Biochemist: An arginine stands out on one helix of our target, among alanines, a valine and an isoleucine, with a strand running nearby. The protein is an RNase H type-1 domain-containing protein from Acer saccharum, and the binder is a nanobody.

Target: MEDEQASEFQWKLHVDGSSNTHGSGAGIVITTPEGDAVECAMRFDFKATNNQAEYEALLAGLRVCIALGADELEIYSDSQVVVNQVLDEYQAREEHTIAYLDIAKRLLRKFKMYKIR

Starting nanobody: QVQLVESGGGLVQPGGSLRLSCAASGFTLKDDLTGWFRQDPGKEREFVAALIGHYDVPAYADSVKGRFTISRDNAKNTLYLQMNNPKPEDTAVYYCARIDVDIDDERKRALFYWGQGTQVTVSS

Co-folded model of the target and the binder:
């Protein structure tokens, strides 16, 4: 395994909720233990808030990671708000954000280990 | 009751094209994570492409990006895989899948529903 000594975690998920080269959307890159990438580009038919875009990217990425069989996942998000809410360092106060966070935590419990930053 | 039926496999020449279809019943494709996997004999199934939920967000394995396109026809509840410029290494049995990752069972990460598979052979 080419990546087994290069990373603390075998799987990596990068989410980016603002892709300006192709309009409003989000990008997701999943890196497998073999070093292969699974790429996903989200385009919204509506104007998403930055918070919505970041959470939608995170949830989509987590779902794909679970489907691929990822056990130990390091997650990189461009949104410090999302990161800190997942880490329980910021409170989610709005109903839609609480719902996103609840789903995210439910999905995260399916991994043996995860780290988000 | 959940049923996935693949069709459209066959022999294709390198540089040609082939379109796989997956007719789904017992669930609505747009509500779930659905996609294509492929398998060589004696190996585990390999991810090819998926559509992520209601936003129609496509995800692709790096090996097929730019050559394969996943799409869905909601009226027919049918998932497609357009295979352009196929290579001999794309030869495999292709499976359509519904993947329920939202199940509330901490012992299971996901519940997979598989079709029967369709053979794609890329000749030289």
């Amino acid at each position: 395994m080419e990546d087994e000594q290069a990373s603390e975690f075998q799987w990596k998920l990068h989410v980016d909720g603002s892709s300006n080269t192709h309009g409003s959307g989000a990008g997701i890159v999943i890196t497998t233990p073999e070093g292969d990438a699974v790429e996903c580009a989200m385009r919204f038919d509506f104007k998403a808030t930055n918070n919505q875009a970041e959470y939608e990217a995170l949830l989509a990425g987590l779902r794909v990671c679970i489907a691929l069989g990822a056990d130990e996942l390091e997650i990189y998000s461009d949104s410090q708000v999302v990161v800190n809410q997942v880490l329980d360092e910021y409170q989610a106060r709005e109903e839609h954000t609480i719902a996103y966070l609840d789903i995210a935590k439910r999905l995260l419990r399916k991994f043996k280990m995860y780290k988000i930053r | 009751q959940v049923q996935l039926v693949e069709s459209g496999g066959g022999l294709v020449q390198p540089g040609g094209s082939l379109r796989l279809s997956c007719a789904a019943s017992g669930f609505t494709l747009k509500d779930d994570l659905t996609g294509w996997f492929r398998q060589d004999p004696g190996k585990e199934r390999e991810f090819v492409a998926a559509l992520i939920g209601h936003y129609d967000v496509p995800a692709y394995a790096d090996s097929v990006k730019g050559r394969f396109t996943i799409s869905r026809d909601n009226a027919k509840n049918t998932l497609y895989l357009q295979m352009n410029n196929p290579k001999p290494e794309d030869t495999a049995v292709y499976y359509c899948a519904r993947i329920d990752v939202d199940i509330d069972d901490e012992r299971k990460r996901a519940l997979f529903y598989w079709g029967q598979g369709t053979q794609v052979t890329v000749s030289s």

Numbering runs sequentially along each chain, without an antibody scheme. What are the answers based on?

Structural biologist: Structures and outcomes alike are computed, not measured, with each effect judged by comparing predicted interfaces. Every variant is compared with the working design, the best so far.

Biochemist: What does R109F do in the nanobody's CDR3?

Structural biologist: It is predicted to bind worse. The arginine forms a salt bridge with target D71 and hydrogen bonds to the backbone of target A70 and K110. Phenylalanine's side chain can do neither, but the variant has no reliable pose, so the cause is uncertain.

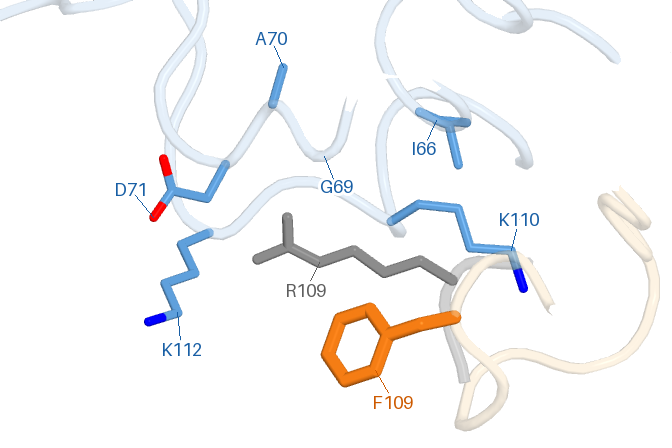
R109F near target A70, D71 and K110, with the old side chain gray, the new one orange and target residues blue. Here and below, any dashes link polar atoms that lie close in one sampled model; the text counts only contacts that most of the models share.

Biochemist: And I103D, in the same loop?

Structural biologist: Computed binding hardly changes. Either residue hydrogen bonds to target K110 through its own backbone, which may be why the side chain matters little. We keep isoleucine.

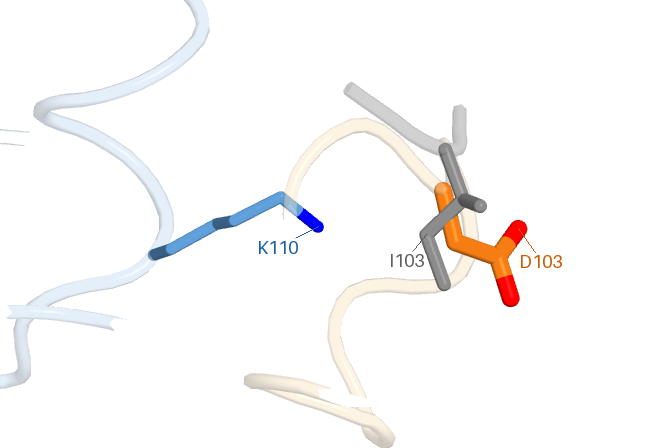
I103D beside target K110.

Biochemist: What about V101E, also in CDR3?

Structural biologist: The modelled interaction gets weaker. Valine rests against target R63, that helix arginine, and I66. Glutamate gains a salt bridge to R63 and a backbone hydrogen bond to target K110, but leaves I66, while nanobody R109 loses its bonds to the target. The new charge pair seems not to repay the rearrangement.

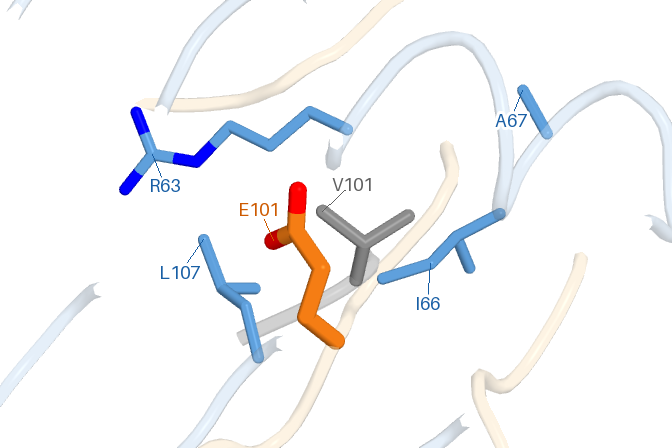
V101E with target R63, I66 and A67.

Biochemist: Suppose CDR3 takes E106Q and F112M together.

Structural biologist: Computed binding goes down. Nanobody E106 has a salt bridge with the target's R109, which neutral glutamine reduces to simple contact. The F112 ring covers target A67, whereas methionine only grazes it. Either loss could be responsible.

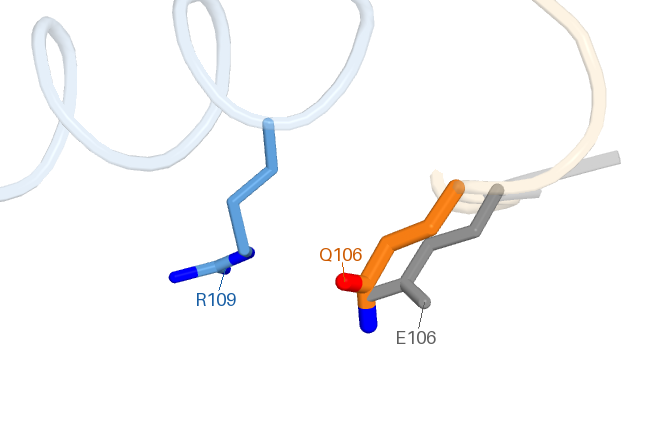
E106Q beside the target's R109.

Biochemist: How about L33F in CDR1 with P58E in CDR2?

Structural biologist: That variant is predicted to bind much better and becomes the working design. Leucine touches only target R63, while the broader ring spreads over R63, V64 and A67. Proline scarcely meets the target strand, but E58 makes a backbone-to-backbone hydrogen bond with target A41, plausibly because it has the amide hydrogen that proline lacks. Nanobody Y55 loses its hydrogen bond to target E56, yet the pair still comes out ahead. We cannot divide the credit between the substitutions.

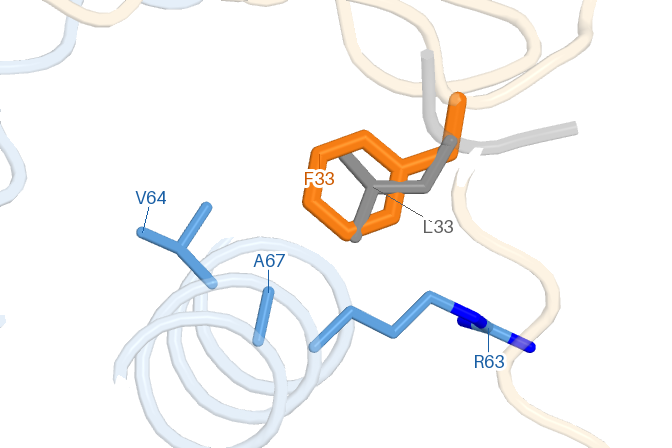
L33F against target R63, V64 and A67.

Biochemist: On that background, what do R107T and F112I do in CDR3?

Structural biologist: The modelled interaction gets much weaker. Neither residue at nanobody position 107 has a lasting target contact. Isoleucine at 112 hardly reaches target A67, and nanobody Y55 slips off target F44. As with methionine, losing the ring is a plausible cause, though position 112 never changes alone.

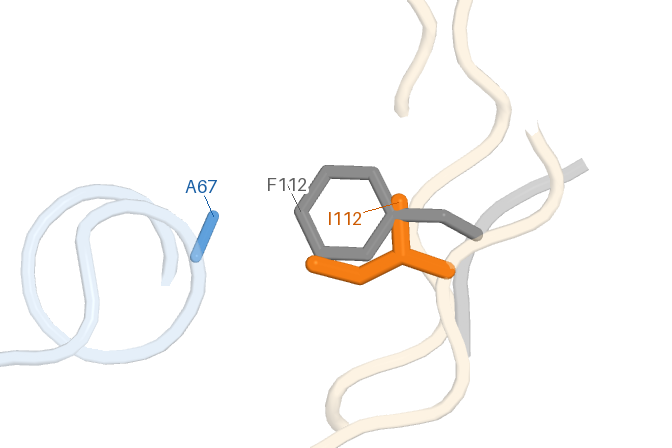
F112I near target A67.

Biochemist: What happens with A59N, in CDR2?

Structural biologist: Computed binding drops sharply. Alanine sits against target C40, and asparagine touches both C40 and V64. More contact need not mean a better fit: I infer that a larger, polar group is unwelcome in this nonpolar spot between strand and helix.

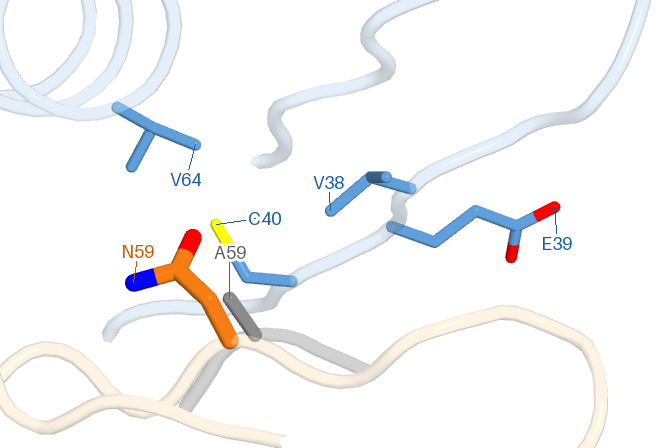
A59N with target C40 and V64.

Biochemist: And I52L, in the same loop?

Structural biologist: It is predicted to bind better, so L52 joins F33 and E58 in the working design. Isoleucine contacts target A60 and V64, and leucine keeps both while adding R63. Moving the branch one carbon outward probably fits the same hydrophobic bulk more closely to the helix.

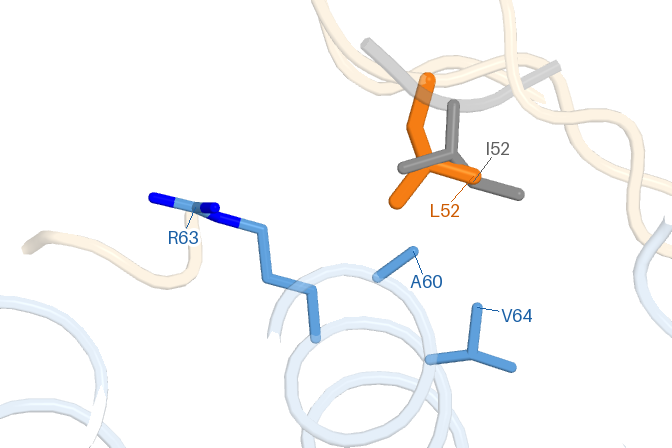
I52L against target A60, R63 and V64.

Biochemist: What comes of D102Q with R109W in CDR3?

Structural biologist: The modelled interaction weakens greatly. Glutamine gives up the aspartate's salt bridge to target R63, making a backbone hydrogen bond to target K110 instead. In the working design, nanobody R109 bonds to the backbone of target G69 and A70 and lies against D71 and K110, whereas tryptophan finds no stable contact. The two losses cannot be separated here.

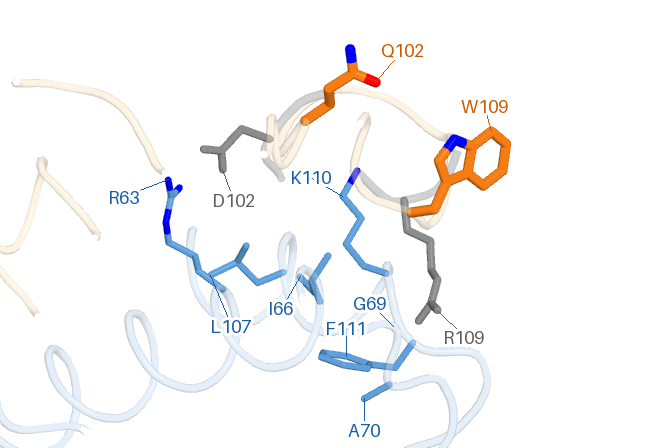
D102Q and R109W with target R63, G69, A70 and K110.

Biochemist: Take V57G and A59Q together, in CDR2.

Structural biologist: This pair is predicted to bind far worse. Valine lies on target M42 and A60, while glycine only skims the strand. Glutamine reaches target V64 as well as C40, as asparagine does. Nanobody E58 and Y60 lose their backbone bonds to target A41 and E39, suggesting that lost packing, crowding or both loosen the strand pairing.

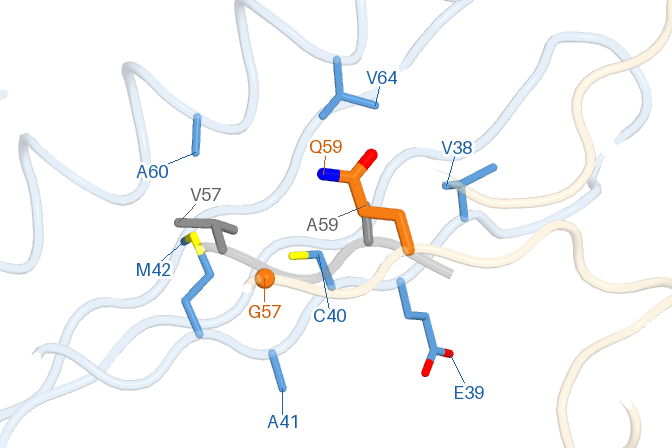
V57G and A59Q with target C40, M42, A60 and V64.

Biochemist: What about F33Y in CDR1 with V101I in CDR3?

Structural biologist: Computed binding goes down a long way. Tyrosine hydrogen bonds to target R63 but gives up the phenylalanine's contacts with V64 and A67. Isoleucine still touches target R63 and I66, and now leans on K110 without the backbone hydrogen bond V101 makes there. The hydroxyl may draw the ring off its nonpolar patch, but either substitution could do the harm.

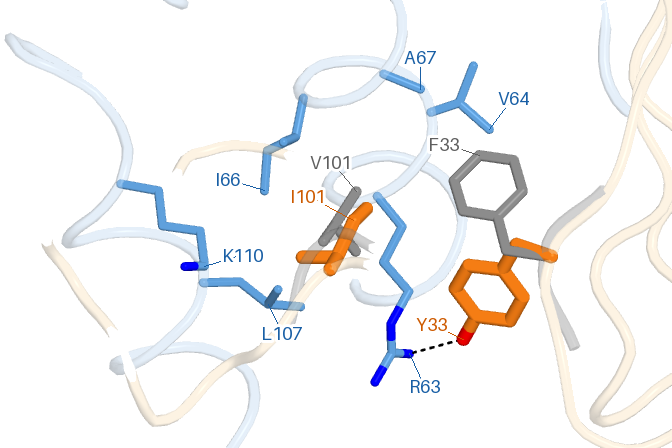
F33Y and V101I with target R63, V64, I66, A67 and K110.

Biochemist: How does I99L fare, in CDR3?

Structural biologist: It is predicted to bind much worse. Both side chains rest on target A67, and nanobody E106 even gains a salt bridge to the target's R109, so the contacts do not explain it. The same swap that helps at position 52 hurts here, perhaps because isoleucine's shape supports the loop.

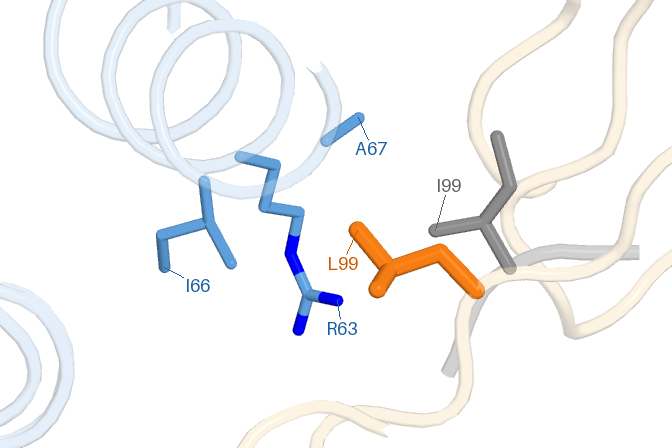
I99L beside target A67.

Biochemist: And D102R, further along that loop?

Structural biologist: The modelled interaction becomes far weaker. Aspartate pairs with target R63, and arginine would bring a like charge there. Repulsion is a reasonable inference, though the variant has no trustworthy pose to show it.

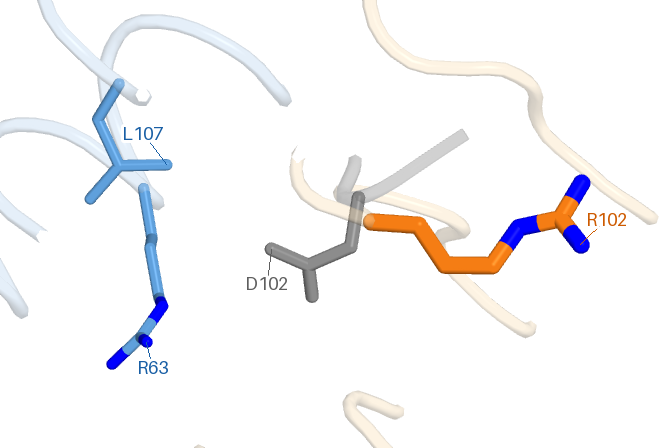
D102R with target R63 and L107.

Biochemist: What does A59E do in CDR2?

Structural biologist: Computed binding falls steeply, and the nanobody's placement is uncertain. In place of the small methyl against target C40, glutamate would bring bulk and charge, close to target E39. Size and polarity seem the likelier trouble, since neutral asparagine also fares badly.

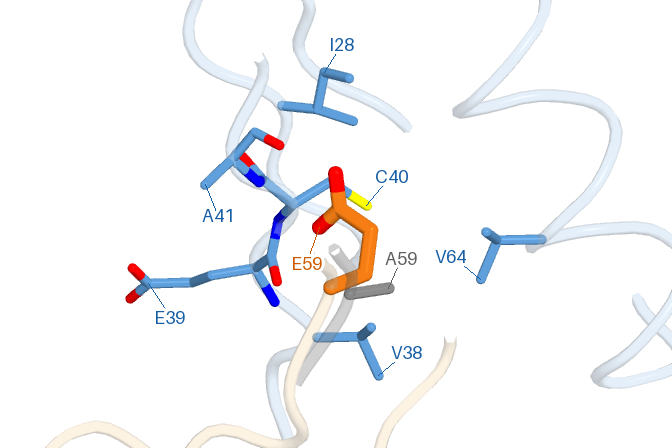
A59E laid onto the earlier design's pose, near target E39, C40 and V64.

Biochemist: What if Y55A in CDR2 comes with R109K in CDR3?

Structural biologist: Predicted binding stays about level. Tyrosine lies against target F44, F46 and E56, and alanine retains little of that, although nanobody H54 gains a hydrogen bond to E56. Lysine bonds to the backbone of target K110 but lacks the arginine's bonds to G69 and A70. These contacts may be dispensable, or the changes may offset each other. The working design stays as it is.

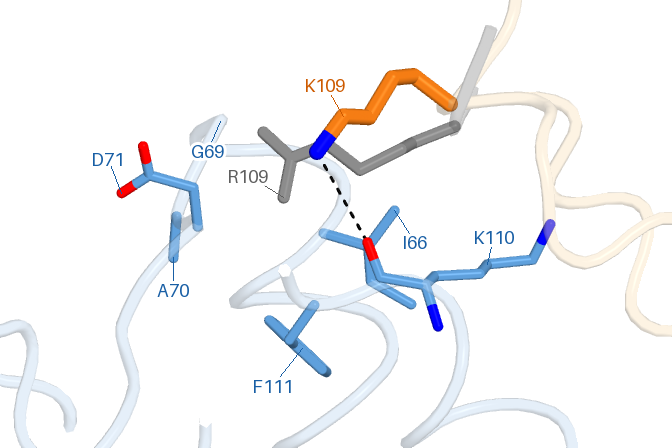
R109K with target G69, A70, D71 and K110.

Biochemist: And A59P in CDR2 with I103Y in CDR3?

Structural biologist: The modelled interaction gets weaker. Tyrosine keeps the backbone bond to target K110 that isoleucine makes. Proline touches target V64 in addition to C40, while nanobody E58 loses its bond to target A41 and framework F47 leaves target V38. I suspect proline disturbs the strand pairing, since position 103 tolerates aspartate, but this variant does not isolate it.

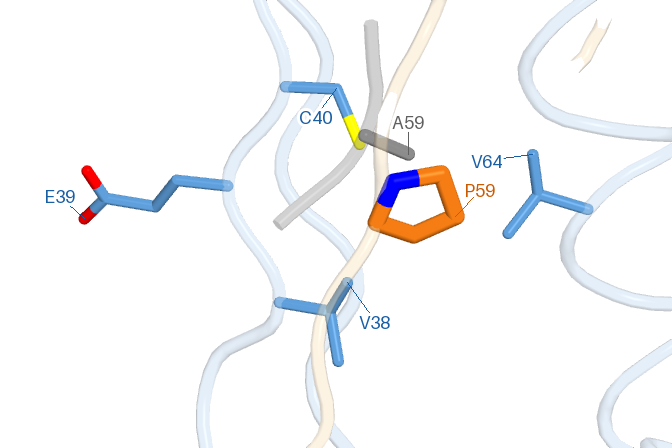
A59P with target V38, C40 and V64.

Biochemist: What about R109Y alone, in the nanobody's CDR3?

Structural biologist: Computed binding is essentially unchanged. Tyrosine drops the arginine's contacts with target G69, A70, D71 and K110 and merely brushes I66, so those contacts appear inessential in this design. They do not explain why phenylalanine fares worse, though that substitution is made in the starting design. We keep arginine.

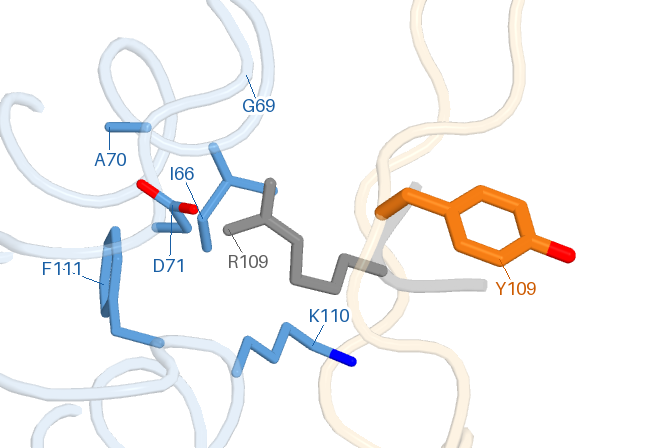
R109Y with target I66, G69, A70 and K110.

Biochemist: Which design is best overall?

Structural biologist: The one carrying L33F, I52L and P58E. It is predicted to bind much better than the start, with a confidently modelled interface.

Final nanobody: QVQLVESGGGLVQPGGSLRLSCAASGFTLKDDFTGWFRQDPGKEREFVAALLGHYDVEAYADSVKGRFTISRDNAKNTLYLQMNNPKPEDTAVYYCARIDVDIDDERKRALFYWGQGTQVTVSS

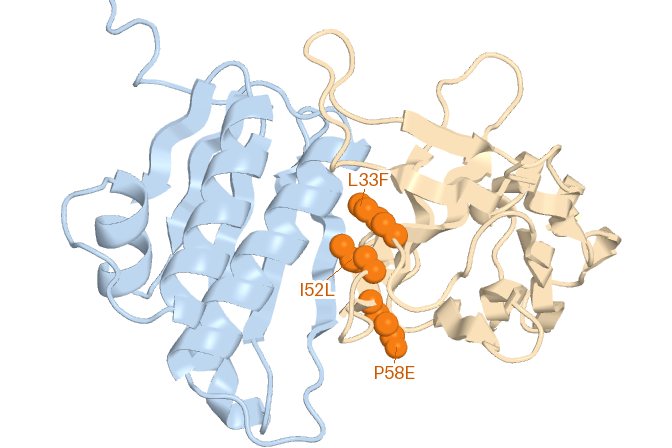
The final complex, with the target pale blue, the nanobody pale orange and the side chains changed by L33F, I52L and P58E as orange spheres.

Biochemist: So what does this target want from a binder?

Structural biologist: The predictions favor close hydrophobic cover of the target helix from A60 to A67: phenylalanine at nanobody position 33, leucine at 52, isoleucine at 99 and, on evidence from paired substitutions, valine at 101 and phenylalanine at 112. They also favor aspartate at 102, opposite target R63.

Along the target strand, they favor backbone pairing from nanobody residues 58, 60 and 62 to target A41, E39 and A37, with a small alanine at 59 and probably valine at 57. Nanobody K65 adds a salt bridge to target E39, though no variant tests it. Nanobody positions 55, 103 and 109 seem more forgiving, at least for some replacements.

The predictions argue against larger or polar side chains at nanobody position 59, probably against proline at 58 or 59, and against leucine at 99, glutamate at 101 or a positive charge at 102. A new hydrogen bond or salt bridge is not expected to help here if it costs the hydrophobic fit against the helix.